# Antibody Fv substitutions against a Clostridium isochorismatase family protein

Target, an isochorismatase family protein from Clostridium sp. CM027: MKIVNNYIYSKDKGNAFSNPKLDSFLKQNHINEVFIVGLDATACVYRTSIGAIDKGYKSIVLEDAIVTSNMRKMPKILEKYENEGILLTTIQKFKQNK

Starting Fv, numbered sequentially along each chain: VH: QVQLVQSGAEVKKPGSSVKVSCKASGGTLSLGETSWVRQAPGQGLEWMGWIYLVVDKTNYAQKFQGRVIITADESSNTAYMELNSLKSEDTAVYYCAKEISDLIPVGDFFVLTLEIIWGQGTMVTVSS VL: DIVLTQTPLSLPVSLGDQASISCRSSQSVVHRRGVLLLHWYLQKPGQSPKLLIYKTSIRASGVPDRFSGSGSGTDFTLKISRVEAEDLGVYFCSQEVLPLYTTFGAGTKLELK

The predicted pose of the binder on its target:
């Protein structure tokens, strides 16, 4: 199992899957699901989540581990995520299972 | 090593219900999808639905919508499939199938490996 | 829903033969991020199904390299370069519409002549 860090793939244009090395690494390791956190929920998190779906991965976001400048918009942002096929979980649910 | 053990065979009358259990050992049911698939004698595979506890979702095949209920109990690490209003054509072996995963940190991500294991199957016979 | 058509439904072989099984999907269009993934399963006599190939061409763990998958659009093929006795059974293609549902083809029985 390889240890992967930010150096191995670029976050260019806010979509981690824009770097083909990421997809290649995940395929080599038989990965089918990706759990995503970070910022911004309207930008990098969203674009990376969509990039994962477009490459055939289940895309899951920890909804309480993402942020945006106007947090009052978060319910609508999360609704958009679900409409795009992005699945949602929480930090607590994720940690309790591993 | 994760294993799935299903409840024993059942004989049911038309119009009744059946609830099949699928207990996981050696791993958690919560992470990754747990699916139910049936196979009538001499026939192919028919997907019924899945449950994914970490994302708190279930989905059902259109054919079974309204008759199937898929649930899970995290404390007993057991999934259940209940099929209502049984008919003779529901006679089949019912399988649970589980995505087994190793959680791997990758930069800003956590990722799950793909491995699928199946339970041994539960024969449900519907007859008068 | 997607319909998968497998051909042939029965494939008699001799050991050592090359075998080829086709799966045709009724749809190839991604809609509302419903990404279509094509998989292959093997069910040996008296056993539960097991994943063989996923995402068209990636062998599952422990699957020997005599199994290969290919295809694009609506047409997919599973090939076995040299059939061995342990390969006998029923092969199912399956199409997953992420993250929504899965469907199966009717199966192809690989059996001795």

All structures and binding outcomes here were computed, and none came from an assay.

## Heavy-chain L112F, light-chain R33N and Y54M

Heavy-chain L112 made backbone hydrogen bonds with target N32 and E33. Light-chain R33 formed salt bridges with target D54 and E84, and light-chain Y54 hydrogen-bonded to target H30. Replacing them was predicted to impair binding, so the starting Fv remained the working design. F112 kept leucine's contacts, whereas N33 lost the salt bridges and M54 the hydrogen bond, suggesting that the cost lay in the light chain.

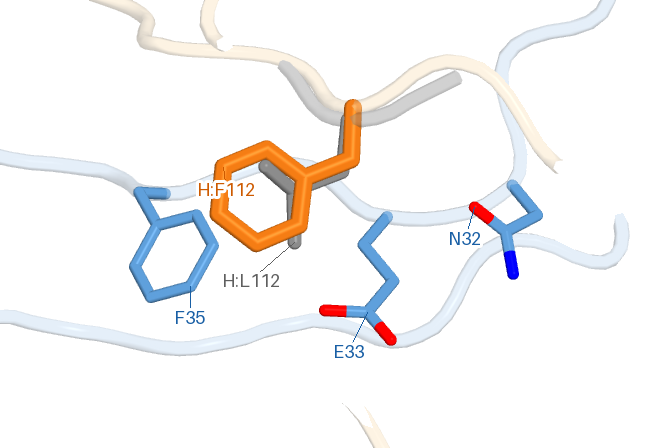
Heavy-chain L112F beside target N32, E33 and F35, with the old side chain gray, the new one orange and target residues blue. The close-ups each come from a single predicted structure, whose polar contacts are dashed; the description keeps to bonds found in a majority of the models.

## Heavy-chain L112P and T113S, light-chain R59Y

Beside backbone-paired heavy-chain L112, T113 rested against target I31, while light-chain R59 grazed target H30. The substitutions were predicted to be strongly deleterious and were dropped. The Fv could not be placed reliably, possibly because proline lacks the amide hydrogen used in strand pairing.

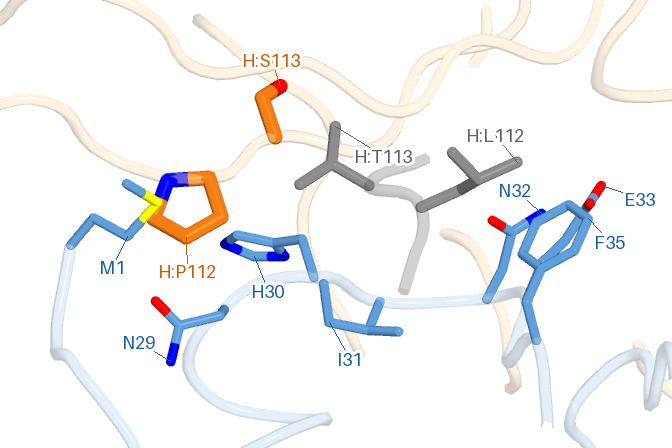
Heavy-chain L112P and T113S, overlaid on the earlier design's pose, near target I31, N32 and E33.

## Heavy-chain Y52N, K57Y and T113Q

Y52 hydrogen-bonded to target E33, K57 lay against target L87, and T113 met target I31. This combination was expected to hurt badly and was discarded. No dependable binding geometry emerged, leaving the cause unresolved.

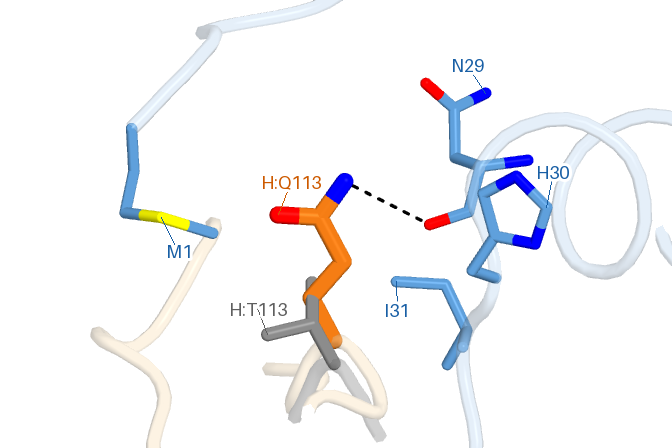
Heavy-chain T113Q near target N29, H30 and I31.

## Heavy-chain I104M and P105R, light-chain P99T

Heavy-chain I104 only brushed target M1 and I31, heavy-chain P105 had no lasting contact, and light-chain P99 touched target G85 and L87. The substitutions were predicted to improve binding and entered the working design.

M104 packed against target K2, V4 and I31, R105 paired its backbone with target K2 and V4, and light-chain T99 retained target L87. Removing proline probably let CDR-H3 pair with the target's N-terminal segment, although that substitution was not tested alone.

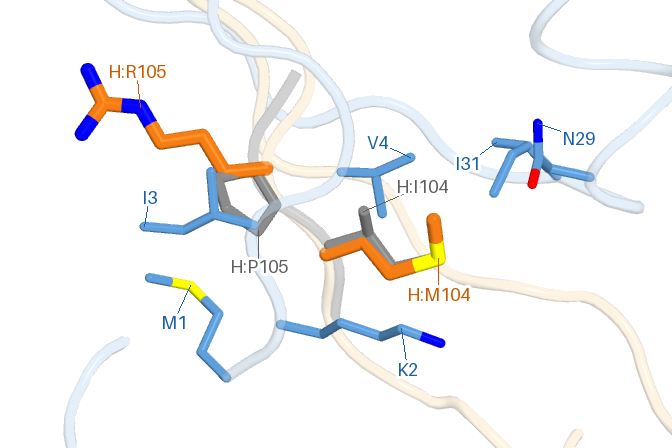
Heavy-chain I104M and P105R beside target K2, I3, V4 and I31.

## Heavy-chain V111H and T113L

Both original residues packed against target I31, and V111 also met target V34. Predicted to be deleterious, the pair was not kept. H111 and L113 made only glancing contacts, and heavy-chain R105 lost its backbone bond to target K2. Polar histidine probably suited this hydrophobic patch poorly.

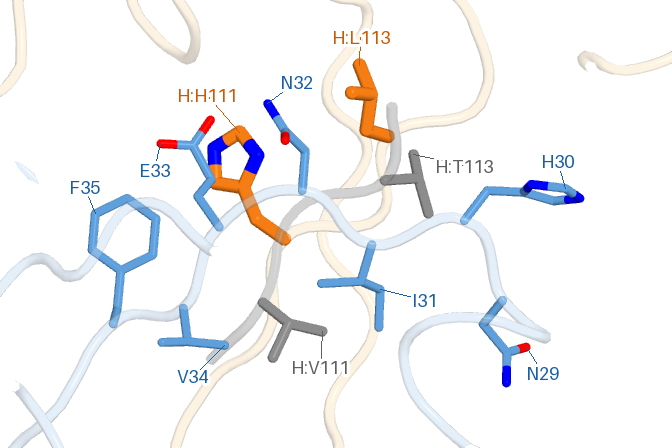
Heavy-chain V111H and T113L near target H30, I31 and V34.

## Heavy-chain V54N, G107W and V111W

V54 lay against target T89 and N97, G107 skimmed target N5 and Y7, and V111 covered target I31 and V34. The design was predicted to impair binding severely and was set aside. N54 added hydrogen bonds to target T89 and K93, and both tryptophans reached target L22, which heavy-chain F109 no longer touched. Despite the added contacts, the large rings may have crowded the loop.

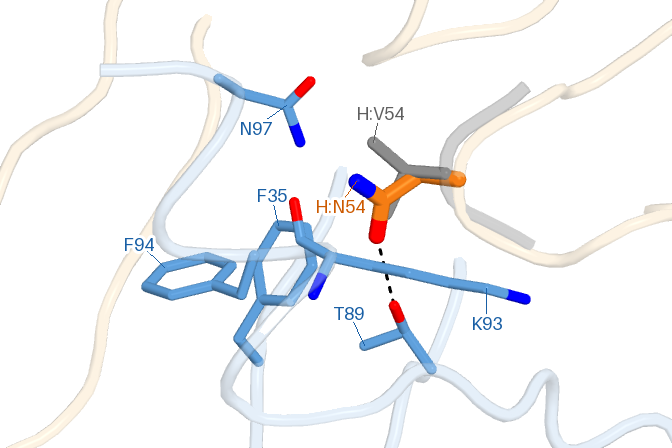
Heavy-chain V54N beside target T89, K93 and N97.

## Heavy-chain V106W, G107S and L112Q

V106 contacted target Y9 and F25, G107 lay near target N5, and L112 packed against target E33 and F35. These substitutions were expected to hurt and were not retained. W106 additionally reached target N5 and L22, while S107 and Q112 preserved the earlier contacts, so the contacts did not explain the decline.

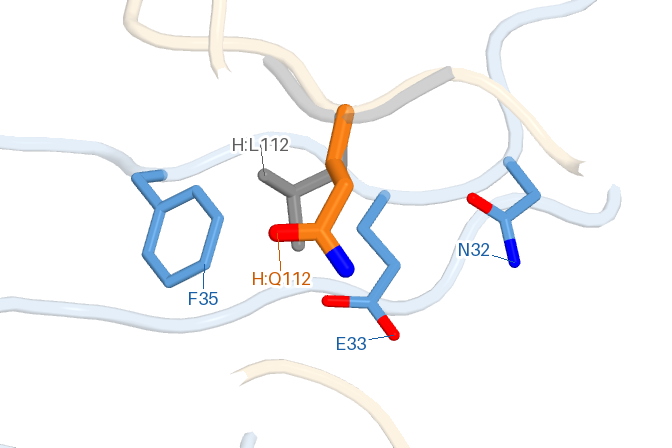
Heavy-chain L112Q beside target N32, E33 and F35.

## Heavy-chain Y52R, light-chain Y54E

Heavy-chain Y52 hydrogen-bonded to target E33, and light-chain Y54 to target H30. The charged replacements were predicted to be deleterious, leaving the working design unchanged. E54 kept its hydrogen bond. R52 formed a salt bridge with target E33 but approached target K58, which exchanged its salt bridge to heavy-chain E33 for one to light-chain E96. Repulsion between arginine and lysine may have outweighed the gains.

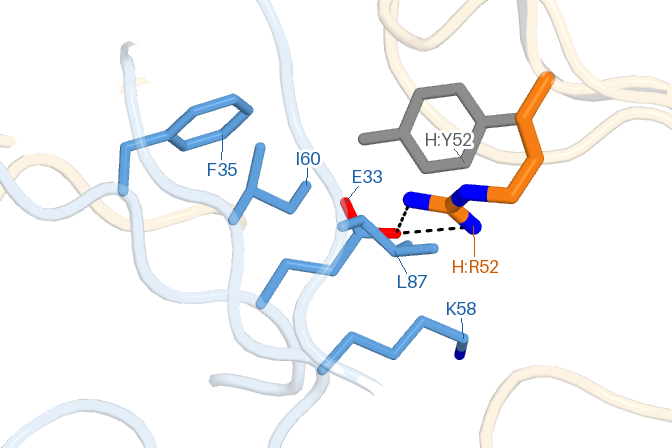
Heavy-chain Y52R near target E33, K58 and I60.

## Heavy-chain V54I, I100G and L114Y

V54 touched target T89 and N97, I100 had no persistent target contact, and L114 met target H30 and N32. Together the substitutions were predicted to be beneficial and were carried forward. I54 kept its backbone bond to target T89 and reached target K93, Y114 preserved leucine's contacts, and heavy-chain E99 gained a hydrogen bond to target N32. Better packing or a more relaxed loop could have contributed.

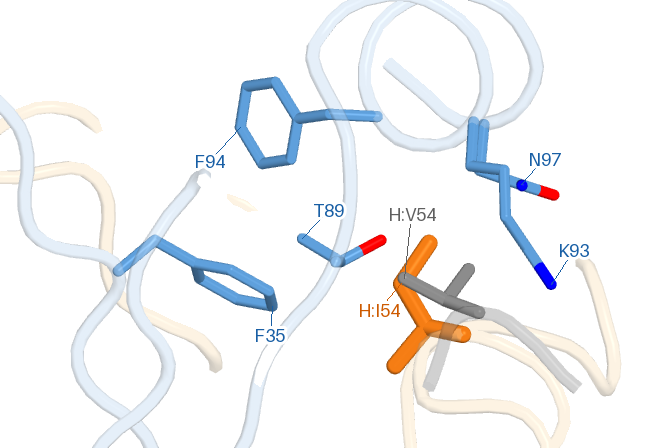
Heavy-chain V54I beside target T89, K93 and N97.

## Heavy-chain D108E and T113R

D108 only grazed target V37, and T113 lay loosely along target N29 to N32. This pair was expected to help and joined the working design. E108 merely brushed target A16, but R113 hydrogen-bonded to the target N29 backbone and packed against target H30. Heavy-chain G107 also gained a hydrogen bond to target N5. Arginine's reach plausibly compensated for its proximity to positively charged target K2, though either substitution could have mattered.

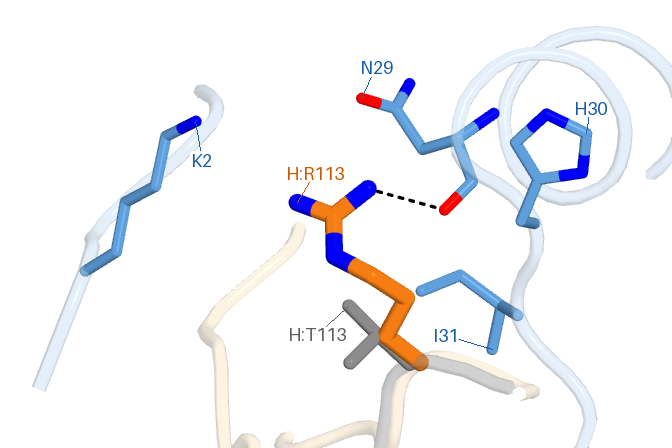
Heavy-chain T113R near target K2, N29 and H30.

## Heavy-chain V55F and L112I, light-chain E96L

Heavy-chain V55 sat against target I60, L87 and L88, and heavy-chain L112 against target E33 and F35. Light-chain E96 formed a salt bridge with target K58. The set was predicted to be strongly deleterious and was dropped. F55 added target T89 and I112 kept leucine's contacts, but L96 lost the salt bridge. Removing a countercharge from target K58 was a likely cost.

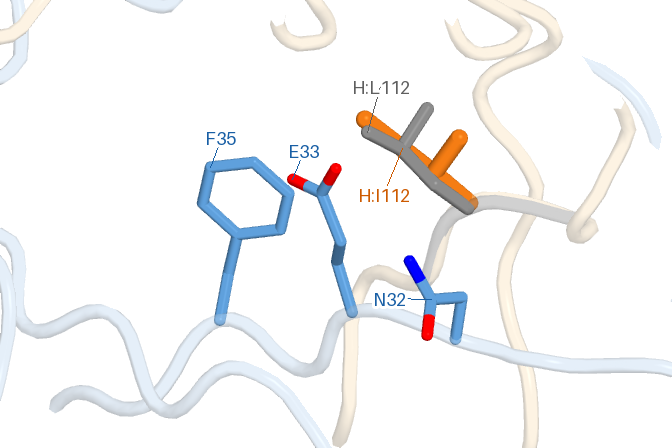
Heavy-chain L112I beside target N32, E33 and F35.

## Heavy-chain Y52H and V55M

Y52 packed against target E33 and I60, and V55 against target I60, L87 and L88. Expected to hurt greatly, the substitutions were discarded. H52 kept the hydrogen bond to target E33 but lost the packing, and M55 lost target L88. Heavy-chain T28 and L31 also released target N97, suggesting that a poorer fit spread to CDR-H1.

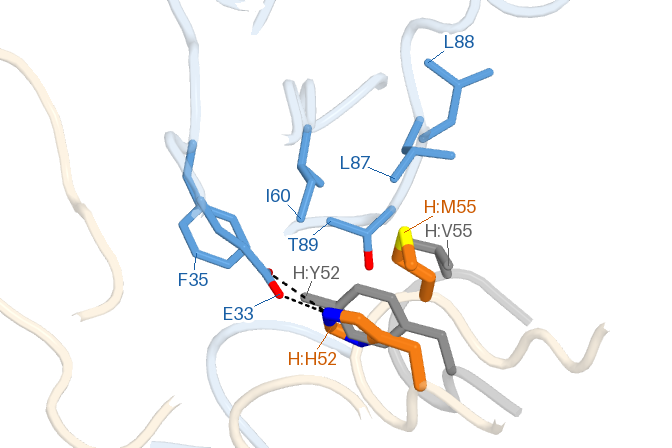
Heavy-chain Y52H and V55M near target E33, I60, L87 and L88.

## Heavy-chain R113Q, light-chain L98S

Heavy-chain R113 engaged target N29 and H30, while light-chain L98 covered target G56, Y57 and K58. The pair was predicted to impair binding, and the working design stood. Q113 retained the hydrogen bond to target N29 without packing against H30, and S98 scarcely reached target K58. Both shorter side chains probably gave up useful packing.

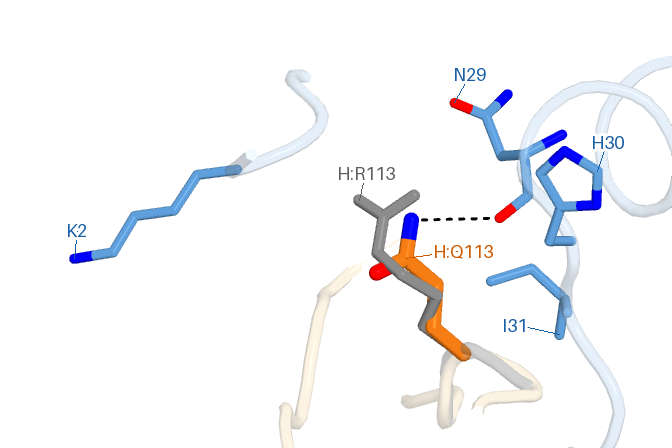
Heavy-chain R113Q near target K2, N29 and H30.

## Heavy-chain L103K, G107P and L112V

L103 nestled among target M1, F35, F94 and K98. G107 paired its backbone with target N5, and L112 with target N32 and E33. The design was predicted to be deleterious and was not adopted. K103 hydrogen-bonded to the backbone of target F94 and N97 but lost target M1 and F35. P107 lost its pairing, while V112 kept its own. Reduced hydrophobic burial and proline's missing amide hydrogen were plausible causes.

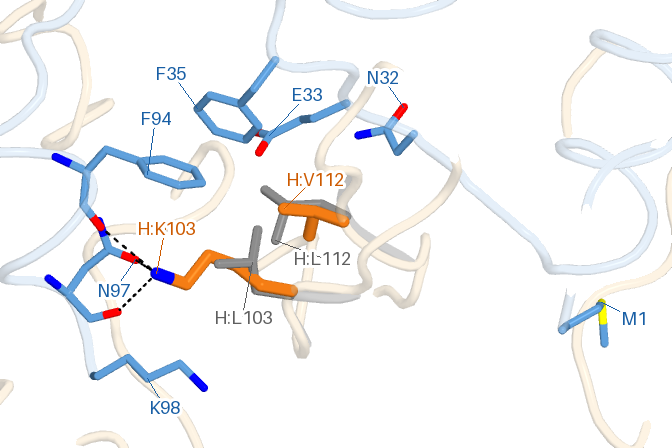
Heavy-chain L103K and L112V near target M1, E33, F35 and F94.

## Heavy-chain D56E, L103N and G107R

D56 formed a salt bridge with target K93, L103 occupied the patch around target F35 and F94, and G107 bonded to target N5. These substitutions were predicted to impair binding sharply and were rejected. E56 preserved the salt bridge, but neither N103 nor R107 held a stable contact, pointing to a loosened CDR-H3.

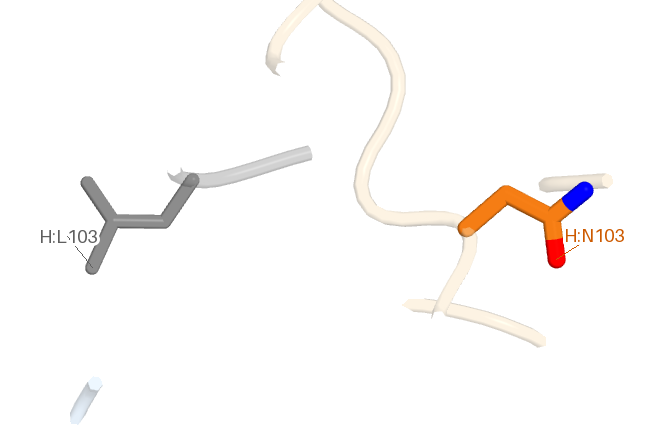
Heavy-chain L103N, with the old binder overlaid on the new pose and no target residue close enough to draw.

## The final design and what the predictions favored

The best design combined heavy-chain V54I, I100G, I104M, P105R, D108E, T113R and L114Y with light-chain P99T. It was predicted to bind far better than the starting Fv, with a confidently modelled interface.

Final Fv: VH: QVQLVQSGAEVKKPGSSVKVSCKASGGTLSLGETSWVRQAPGQGLEWMGWIYLIVDKTNYAQKFQGRVIITADESSNTAYMELNSLKSEDTAVYYCAKEGSDLMRVGEFFVLRYEIIWGQGTMVTVSS VL: DIVLTQTPLSLPVSLGDQASISCRSSQSVVHRRGVLLLHWYLQKPGQSPKLLIYKTSIRASGVPDRFSGSGSGTDFTLKISRVEAEDLGVYFCSQEVLTLYTTFGAGTKLELK

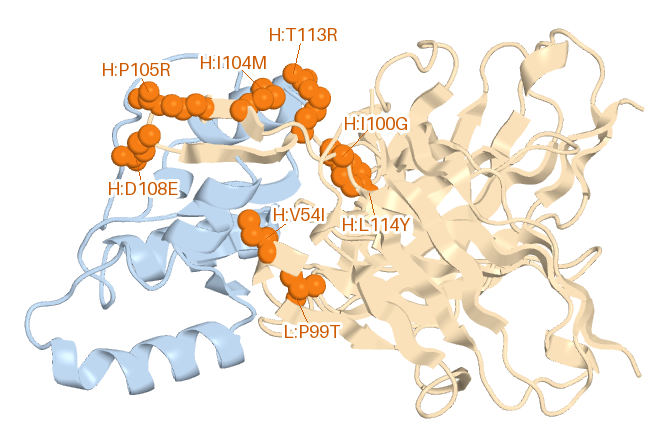
The final complex, with the target pale blue, the binder pale orange and side chains that differ from the start as orange spheres.

The predictions favored a CDR-H3 that paired its backbone with the target. Heavy-chain R105 and G107 ran along target K2 to N5, and heavy-chain F110, L112 and Y114 along target H30 to F35. Hydrophobic side chains supported this pairing: heavy-chain L103 against target F35 and F94, heavy-chain M104 and compact V111 against target I31, and heavy-chain F109 against target L22 and V34. Long, polar heavy-chain R113 reached target N29 and H30.

Elsewhere, the favored designs kept aromatic heavy-chain Y52 at target E33, small hydrophobic heavy-chain V55 at target I60 and L87, and light-chain L98 and acidic partners around target K58. Because substitutions always came in groups, individual preferences remained inferences. The predictions argued against proline at backbone-pairing positions, polar residues at heavy-chain 103, larger residues at heavy-chain 107 and 111, and adding positive charge or removing an acid beside target K58.